Interviewer: The binder covers a largely helical surface, rich in aromatic side chains, on a nitroreductase family deazaflavin-dependent oxidoreductase from Cellvibrionales.

The target sequence is: MKVSPVQQFIRWFGGSEFGRVFDVFCVRWFAFSPIIWIFTKDDKSGYNNPCILTSLGRKSGLSRSTVLPAFPTGDGKLLVVGSRGGTSRDPHWAHNLRATPNAAMRYKRKNYNVKTRLLEGAERDEKFALCCRHAPVYKQYQEWANQYPRILPVFEIEGAAGETFS

The starting design, a 70-residue minibinder with three helices, is: MSDEDAKKFLKDLYKKLSDFLADVKATGGKRAFELGKQSSGLSVEETLAEIRFAAMFKAIAKKVLEAADQ

Computed backbone of the complex, before any changes:
Amino acid sequence: MKVSPVQQFIRWFGGSEFGRVFDVFCVRWFAFSPIIWIFTKDDKSGYNNPCILTSLGRKSGLSRSTVLPAFPTGDGKLLVVGSRGGTSRDPHWAHNLRATPNAAMRYKRKNYNVKTRLLEGAERDEKFALCCRHAPVYKQYQEWANQYPRILPVFEIEGAAGETFS
Amino acid sequence: MSDEDAKKFLKDLYKKLSDFLADVKATGGKRAFELGKQSSGLSVEETLAEIRFAAMFKAIAKKVLEAADQ
Repeated sequence: MKVSPVQQFIRWFGGSEFGRVFDVFCVRWFAFSPIIWIFTKDDKSGYNNPCILTSLGRKSGLSRSTVLPAFPTGDGKLLVVGSRGGTSRDPHWAHNLRATPNAAMRYKRKNYNVKTRLLEGAERDEKFALCCRHAPVYKQYQEWANQYPRILPVFEIEGAAGETFS
Repeated sequence: MSDEDAKKFLKDLYKKLSDFLADVKATGGKRAFELGKQSSGLSVEETLAEIRFAAMFKAIAKKVLEAADQ
């Protein structure tokens, strides 16, 4: 059966380097991520509260930026999840944050210096559940990750200068 | 994803890009250059590259939507 031109474009866009560059553009200027929209459409949440997280590569000293869903805690902090779609390995940004917990973040069209904290145990599980209430697709990613097994890392983000996030 | 959802997604993106580029035209790019510098640390050259990306994606989206209407 013939795939429509729009569906062909969406498939190409979601996997292309041009799509990733455009994703950063949309978050920078509109606080909206087309790529996040693609994967939260299937779980019908439509959750789209992105940030651009910039972590420091220890060896190179070069910044690495990635678009991530951000989940407010309700007490002024944010959560991000290192899902990599439930595959076998953590994303590079999660490894970077374990080594250097300070990072830069663009959120709702403003730039911040931030401190991050890897959550463990029951605290991690509670906050992961909060993320899943916003974007149910993360529950599926953890279910897939269980096969390895792999526990998806959850980082809490707070403003380095005492900024609060909502 | 249904074909209707995919069309709406692309139409919404097209509108966002159209509004962004209309502002660039109306201000001679001045507002985009100021916001790019102040908000993101972009040079004028980097902001121009961003504007060119927006124009390219708008043109692609238009052609894809036209093809979908055949």

How is each mutant judged?

Designer: Against the parent sequence, meaning the best design so far. Every structure and binding effect here is computed rather than measured.

Interviewer: I'm curious whether the binder swaps Ser40→Met/Phe57→Tyr/Ile60→His leave the target bound more firmly.

Designer: No, about as firmly, by prediction. Met40 keeps serine's contact with target Arg28 and also reaches Trp29 and Arg106. Tyr57 loses target Phe13, while His60 stays against target Phe9. Gains and losses may cancel, and the parent sequence stays.

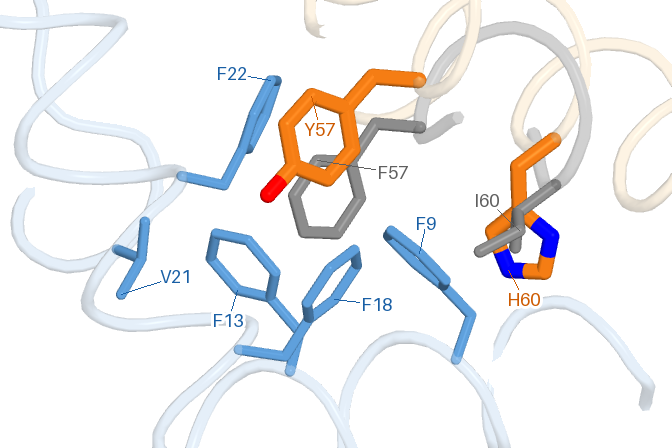
Binder swaps Phe57→Tyr/Ile60→His near target Phe9, Phe13, Phe18 and Phe22, with old side chains gray, new ones orange and target residues blue. Each close-up shows one of several predicted models, with close polar atoms joined by dashes; only those that persist from model to model count as bonds in the text.

Interviewer: Does Asp5→Gln/Leu42→Trp/Ala54→Met strengthen binding?

Designer: No, predicted binding gets far weaker. In the parent sequence, Asp5 forms a salt bridge with target Lys41, Leu42 touches target Arg28, and Ala54 sits against target Phe25. The mutant cannot be placed reliably. Extra bulk may crowd the interface, but no single swap can be blamed.

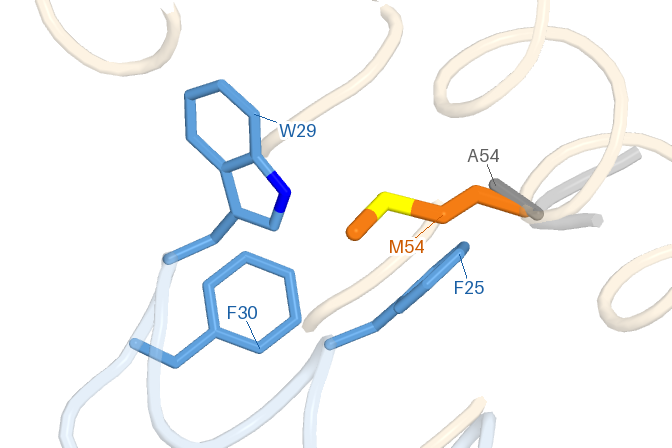
Binder Ala54→Met beside target Phe25, Trp29 and Phe30.

Interviewer: Good or bad for binding: Phe57→Trp?

Designer: Neither, in the model. The larger ring on helix 3 keeps target Phe13, Phe18 and Phe22 and adds Phe9 and Trp12. Elsewhere, binder Leu10 loses target Val6 and binder Ser40 loses target Arg28, which may offset the wider coverage.

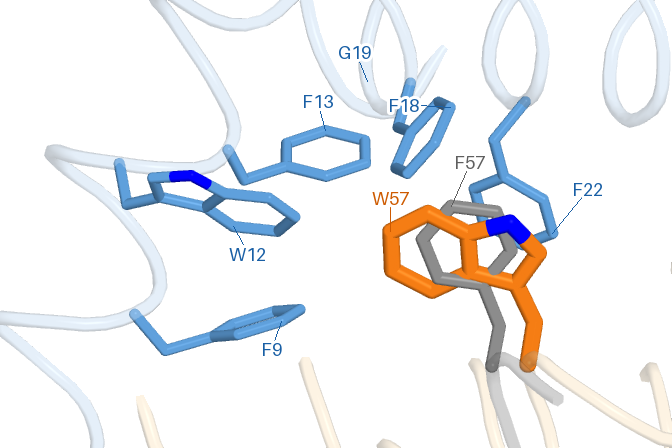
Binder Phe57→Trp among target Phe9, Trp12, Phe13, Phe18 and Phe22.

Interviewer: Is the Glu50→Asp mutant worth synthesizing if my goal is tighter binding?

Designer: Probably not; predicted binding looks unchanged. The shorter acid on helix 3 still lies against target Phe25, forms the salt bridge with Arg28 and hydrogen-bonds to Trp29. Either length seems able to reach these partners.

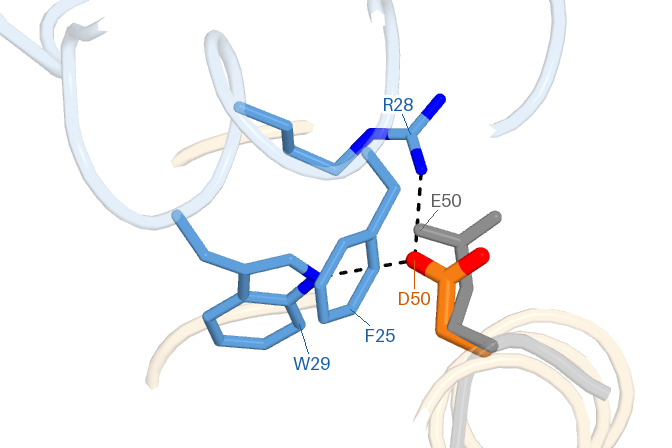
Binder Glu50→Asp with target Phe25, Arg28 and Trp29.

Interviewer: I'd appreciate your insight on Phe57→Met. Does it hold the target more firmly than the parent sequence?

Designer: No, the modelled hold is about the same. Methionine keeps target Phe18 and Phe22 and trades Phe13 for Phe9. A flexible hydrophobic chain can apparently stand in for a ring in this aromatic cluster.

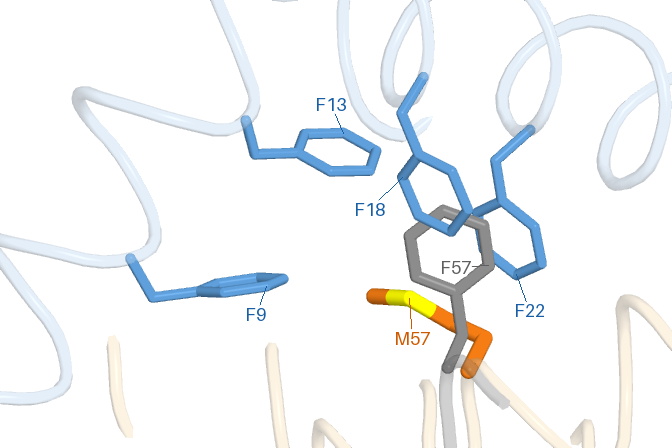
Binder Phe57→Met among target Phe9, Phe13, Phe18 and Phe22.

Interviewer: Does Glu50→Trp strengthen binding to the target?

Designer: No, computed binding is far weaker, and no trustworthy bound arrangement emerges. The swap removes the carboxylate that pairs with target Arg28 and accepts a hydrogen bond from Trp29. Since aspartate is tolerated, the likely cause is the lost charge, the bulky ring, or both.

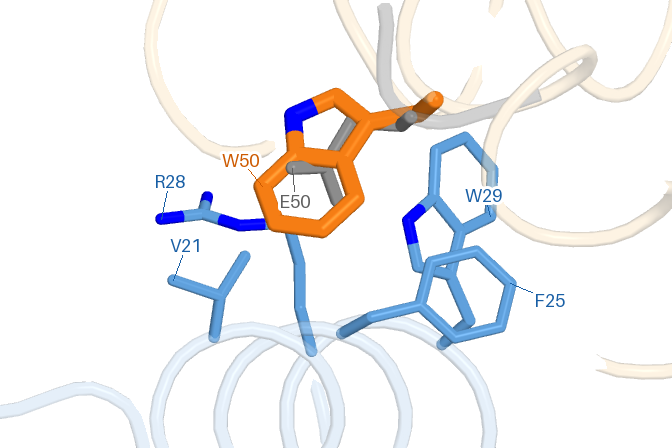
Binder Glu50→Trp near target Val21, Phe25, Arg28 and Trp29.

Interviewer: Is Met1→Thr good or bad for binding?

Designer: Neither, according to the prediction. At the binder's tip, Met1 touches target Ile10, Trp37 and Lys41, and its backbone hydrogen-bonds to Gln7. Threonine makes no lasting contact, which suggests that those terminal interactions contribute little.

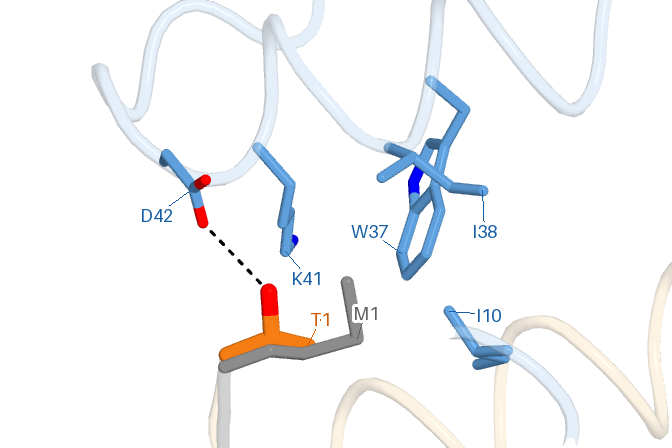
Binder Met1→Thr near target Ile10, Trp37 and Lys41.

Interviewer: Would Asp5→Ala be worth making for tighter binding?

Designer: Probably not; expected binding stays about level. Helix 1 gives up its salt bridge to target Lys41, and alanine only grazes target Trp37. That charge pair appears dispensable, perhaps because water competes well for both partners.

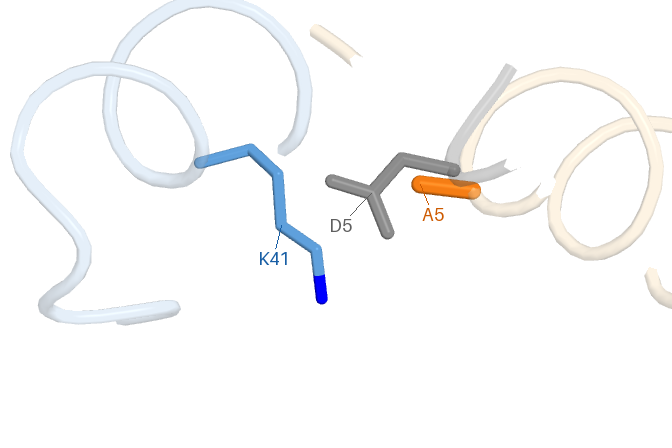
Binder Asp5→Ala beside target Lys41.

Interviewer: I wonder whether Ala67→Arg leaves the target more firmly bound.

Designer: No, about as firmly in the model. Near the end of helix 3, arginine rests on target Pro5 as alanine does, and forms no salt bridge. Binder Val64 loses its own contact with that proline.

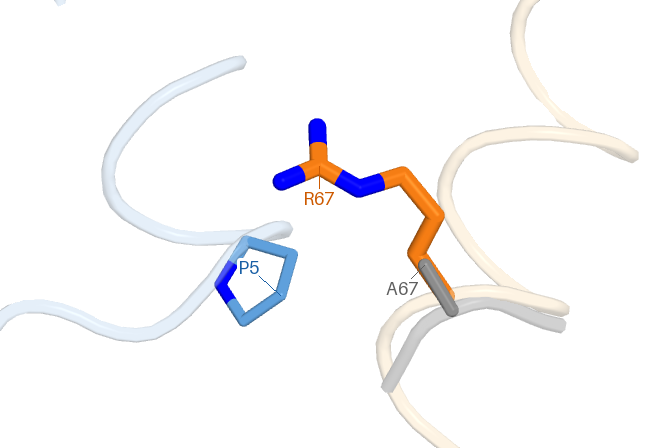
Binder Ala67→Arg beside target Pro5.

Interviewer: Does Leu10→Pro make binding stronger?

Designer: No, predicted binding gets weaker. Leucine fits against target Val6 and Phe9, whereas the mutant has no dependable placement. Proline lacks the backbone hydrogen that a helix needs, so it probably distorts helix 1 as well as removing hydrophobic contact.

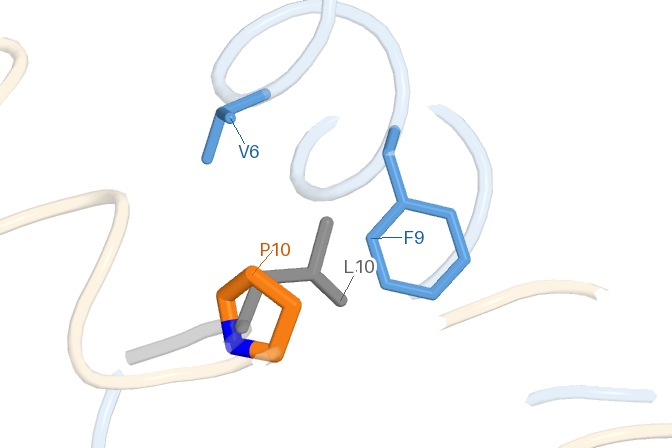
Binder Leu10→Pro with target Val6 and Phe9.

Interviewer: Good or bad for binding: Leu17→Val?

Designer: Good, with a large predicted gain, and this mutant becomes the parent sequence. Leucine on helix 1 touches target Phe22 and Phe25; valine keeps only Phe22. Binder Lys7 now meets target Val6 and binder Ile60 meets target Phe18, while binder Val64 leaves target Pro5. A smaller side chain may let the helices settle better, though the contacts alone don't explain so large a change.

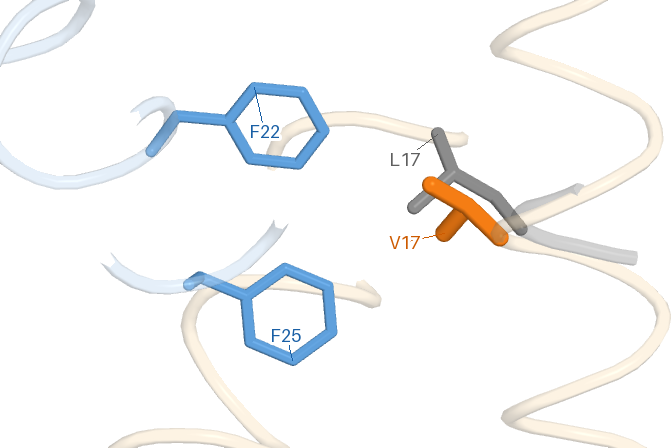
Binder Leu17→Val with target Phe22 and Phe25.

Interviewer: Is Ser40→Ile worth synthesizing for a tighter hold?

Designer: Yes, likely worth it: computed binding improves, and the swap is carried forward. Serine on helix 2 touches only target Arg28. Isoleucine adds target Trp29 and Arg106, plus a backbone hydrogen bond to Asn111. Its branched hydrocarbon plausibly suits the tryptophan ring and the nonpolar stems of the arginines. Neighbouring binder Ser39 also gains a hydrogen bond to target Arg106.

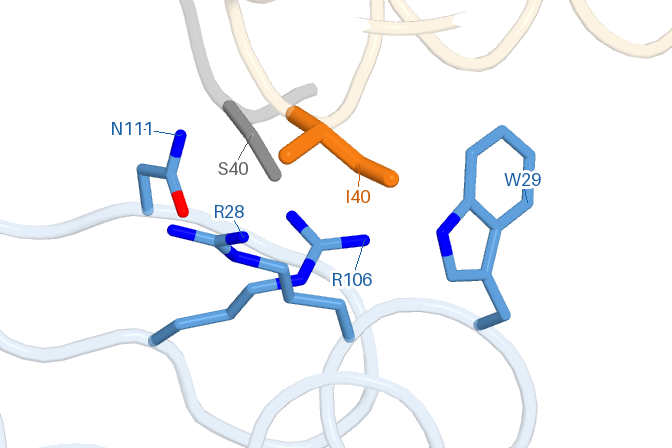
Binder Ser40→Ile among target Arg28, Trp29, Arg106 and Asn111.

Interviewer: I'm curious whether Ala68→Glu grips the target more firmly than this parent sequence.

Designer: No, the predicted grip is much the same, so it isn't kept. Alanine, late in helix 3, only brushes target Pro5 and Val6. Glutamate hydrogen-bonds to target Ser4 and the backbone of Val6. But binder Asp3 shifts its hydrogen bond from target Ser4 to Gln7, so this may be mostly a reshuffling of partners.

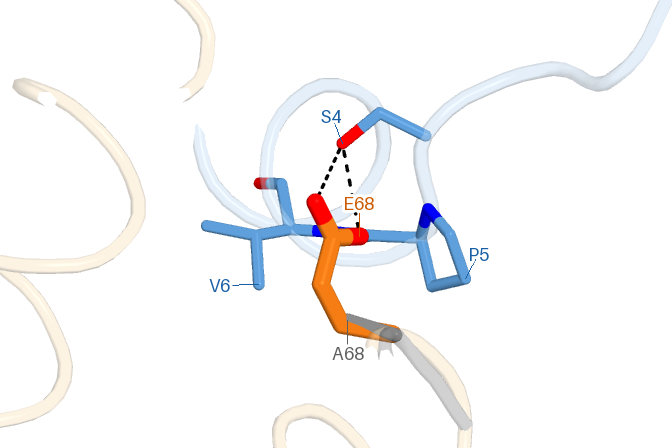
Binder Ala68→Glu near target Ser4, Pro5 and Val6.

Interviewer: Does Ala6→Arg/Phe20→Tyr/Phe53→Tyr strengthen binding?

Designer: No, modelled binding gets far weaker. On helix 1, position 6 moves from target Val6 to Gln7 and Ile10, and binder Tyr20 loses target Trp29. On helix 3, Tyr53 loses target Phe22. Hydroxyl groups may be costly to bury against this oily surface, but the arginine could also be responsible.

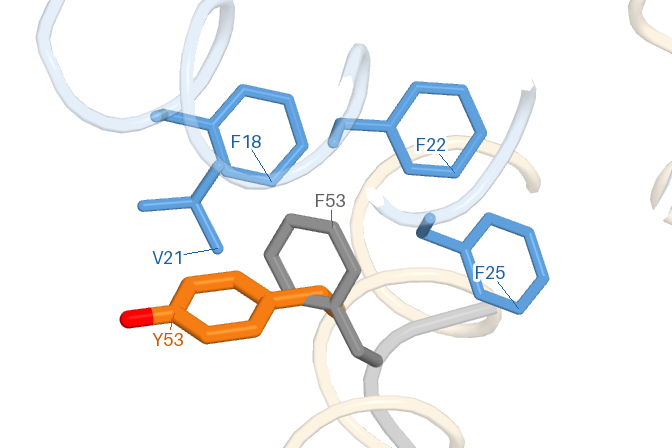
Binder Phe53→Tyr among target Phe18, Val21, Phe22 and Phe25.

Interviewer: Good or bad: Ser2→Leu/Asp3→Gln/Phe9→Val?

Designer: Bad for predicted binding. Leu2 picks up target Lys41, but Gln3 trades a hydrogen bond to target Ser4 for contact with Gln7. Binder Val9 keeps target Trp37 and gains Phe32 while losing Ile10, Pro34 and Ile38. Valine may be too short there, although its effect isn't isolated.

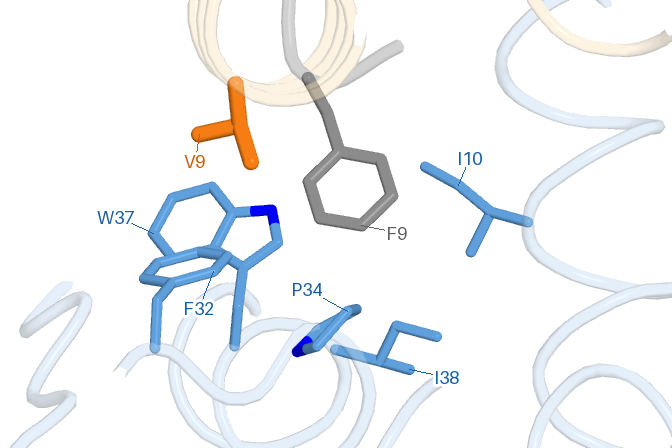
Binder Phe9→Val near target Ile10, Phe32, Pro34, Trp37 and Ile38.

Interviewer: On the current parent sequence, is Glu50→Asp worth synthesizing?

Designer: Probably not; computed binding again looks unchanged. Aspartate preserves glutamate's interactions with target Phe25, Arg28 and Trp29, and binder Leu42 gains contact with that arginine. This supports the idea that the acid matters more than its length.

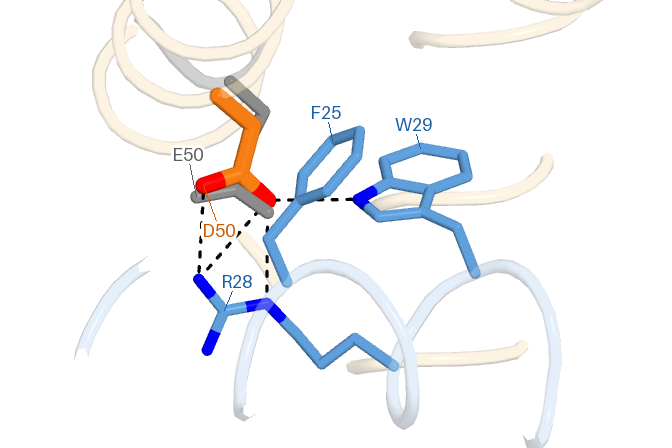
Binder Glu50→Asp beside target Phe25, Arg28 and Trp29.

Interviewer: I'd value your view on whether Glu50→Phe/Met56→Tyr/Phe57→Val binds more firmly.

Designer: No, less firmly, by prediction. All three lie on helix 3. Phe50 spreads over target Phe22, Phe25, Cys26, Trp29 and Phe30, but forfeits the salt bridge to Arg28 and the hydrogen bond to Trp29. Binder Tyr56 stays on target Phe18, and binder Val57 loses target Phe9. Added hydrophobic contact may not repay losing the acid, though the other swaps could share the blame.

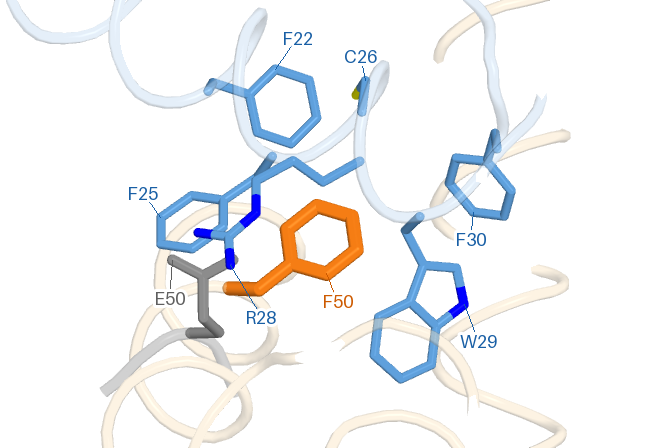
Binder Glu50→Phe among target Phe22, Phe25, Arg28, Trp29 and Phe30.

Interviewer: Does Phe9→Leu/Phe53→Val/Met56→Ala strengthen binding?

Designer: Yes, it strengthens predicted binding, and all three swaps join the parent sequence. Binder Leu9 keeps target Trp37 and Ile38, exchanging Ile10 and Pro34 for Phe32. Binder Val53 keeps target Val21 and Phe22 but leaves Phe18, which binder Ala56 still touches. Binder Phe57 gains target Phe13. Smaller hydrophobic groups may fit better among the target's large rings, but no one swap can take the credit.

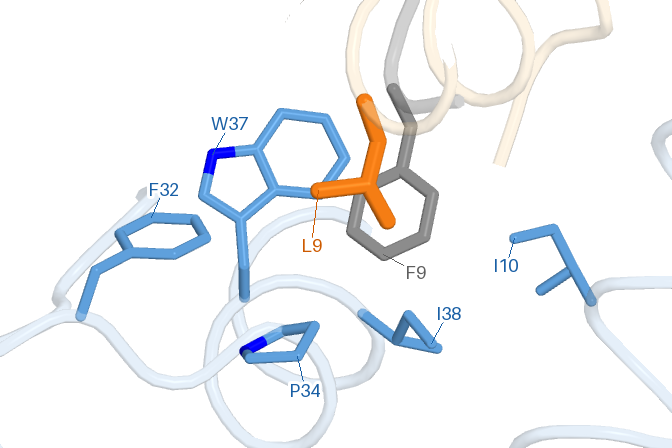
Binder Phe9→Leu near target Ile10, Phe32, Pro34, Trp37 and Ile38.

Interviewer: Good or bad for binding: Ala32→Val/Ser39→Gln/Ile40→Leu?

Designer: Bad, in the model, so the parent sequence stands. On helix 2, Val32 makes fuller contact with target Trp29, and Leu40 keeps isoleucine's packing partners. However, Gln39 lacks serine's side-chain hydrogen bonds to target Arg106 and the backbone of Arg109, and binder positions 39 and 40 both lose their backbone bonds to target Asn111. That thinner polar network is a plausible cause.

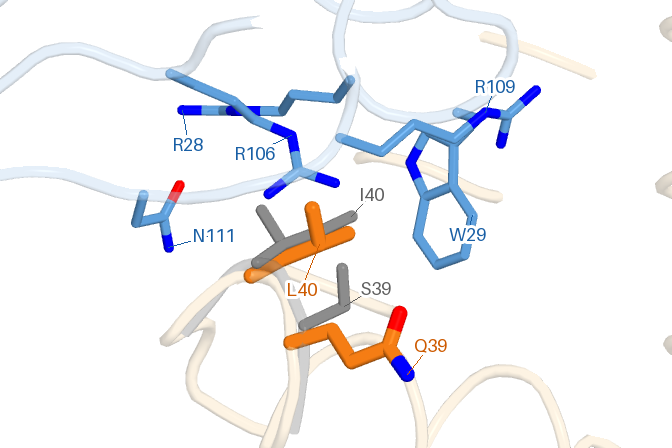
Binder Ser39→Gln/Ile40→Leu with target Arg28, Trp29, Arg106, Arg109 and Asn111.

Interviewer: Which design comes out best overall?

Designer: The one carrying Phe9→Leu/Leu17→Val/Ser40→Ile/Phe53→Val/Met56→Ala. It is predicted to bind far better than the start, with a confidently modelled interface.

Its sequence is: MSDEDAKKLLKDLYKKVSDFLADVKATGGKRAFELGKQSIGLSVEETLAEIRVAAAFKAIAKKVLEAADQ

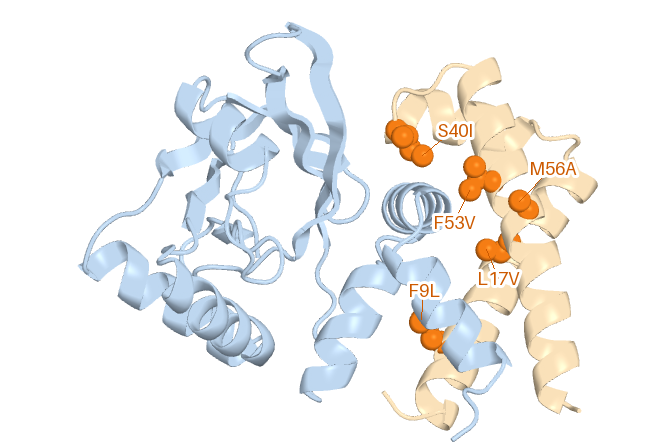
The whole final complex, with the target pale blue, the binder pale orange and side chains that differ from the start as orange spheres.

Interviewer: So what does this target want from a binder?

Designer: The predictions favor a hydrophobic face on helices 1 and 3 that leaves room for the target's aromatic rings. Binder Leu10, Leu13, Phe20, Ala54, Phe57, Ile60 and Val64 supply much of it, and position 57 also accepts tryptophan or methionine. Valine at binder position 17 gives the clearest single gain, while Leu9, Val53 and Ala56 are favored as a set.

Around target Arg28 and Trp29, they favor an acid at binder position 50 and isoleucine at 40, with small, polar Ser39 alongside, hydrogen-bonding to target Arg106, Arg109 and Asn111.

They argue against proline at binder position 10 and an aromatic ring in place of the acid at 50. Tyrosines at 20 and 53, extra bulk at 42 and 54, valine at 9 and glutamine at 39 are suspect, but only from combined swaps. Single swaps near the binder's ends, at 1, 5, 67 and 68, leave predicted binding about where it is.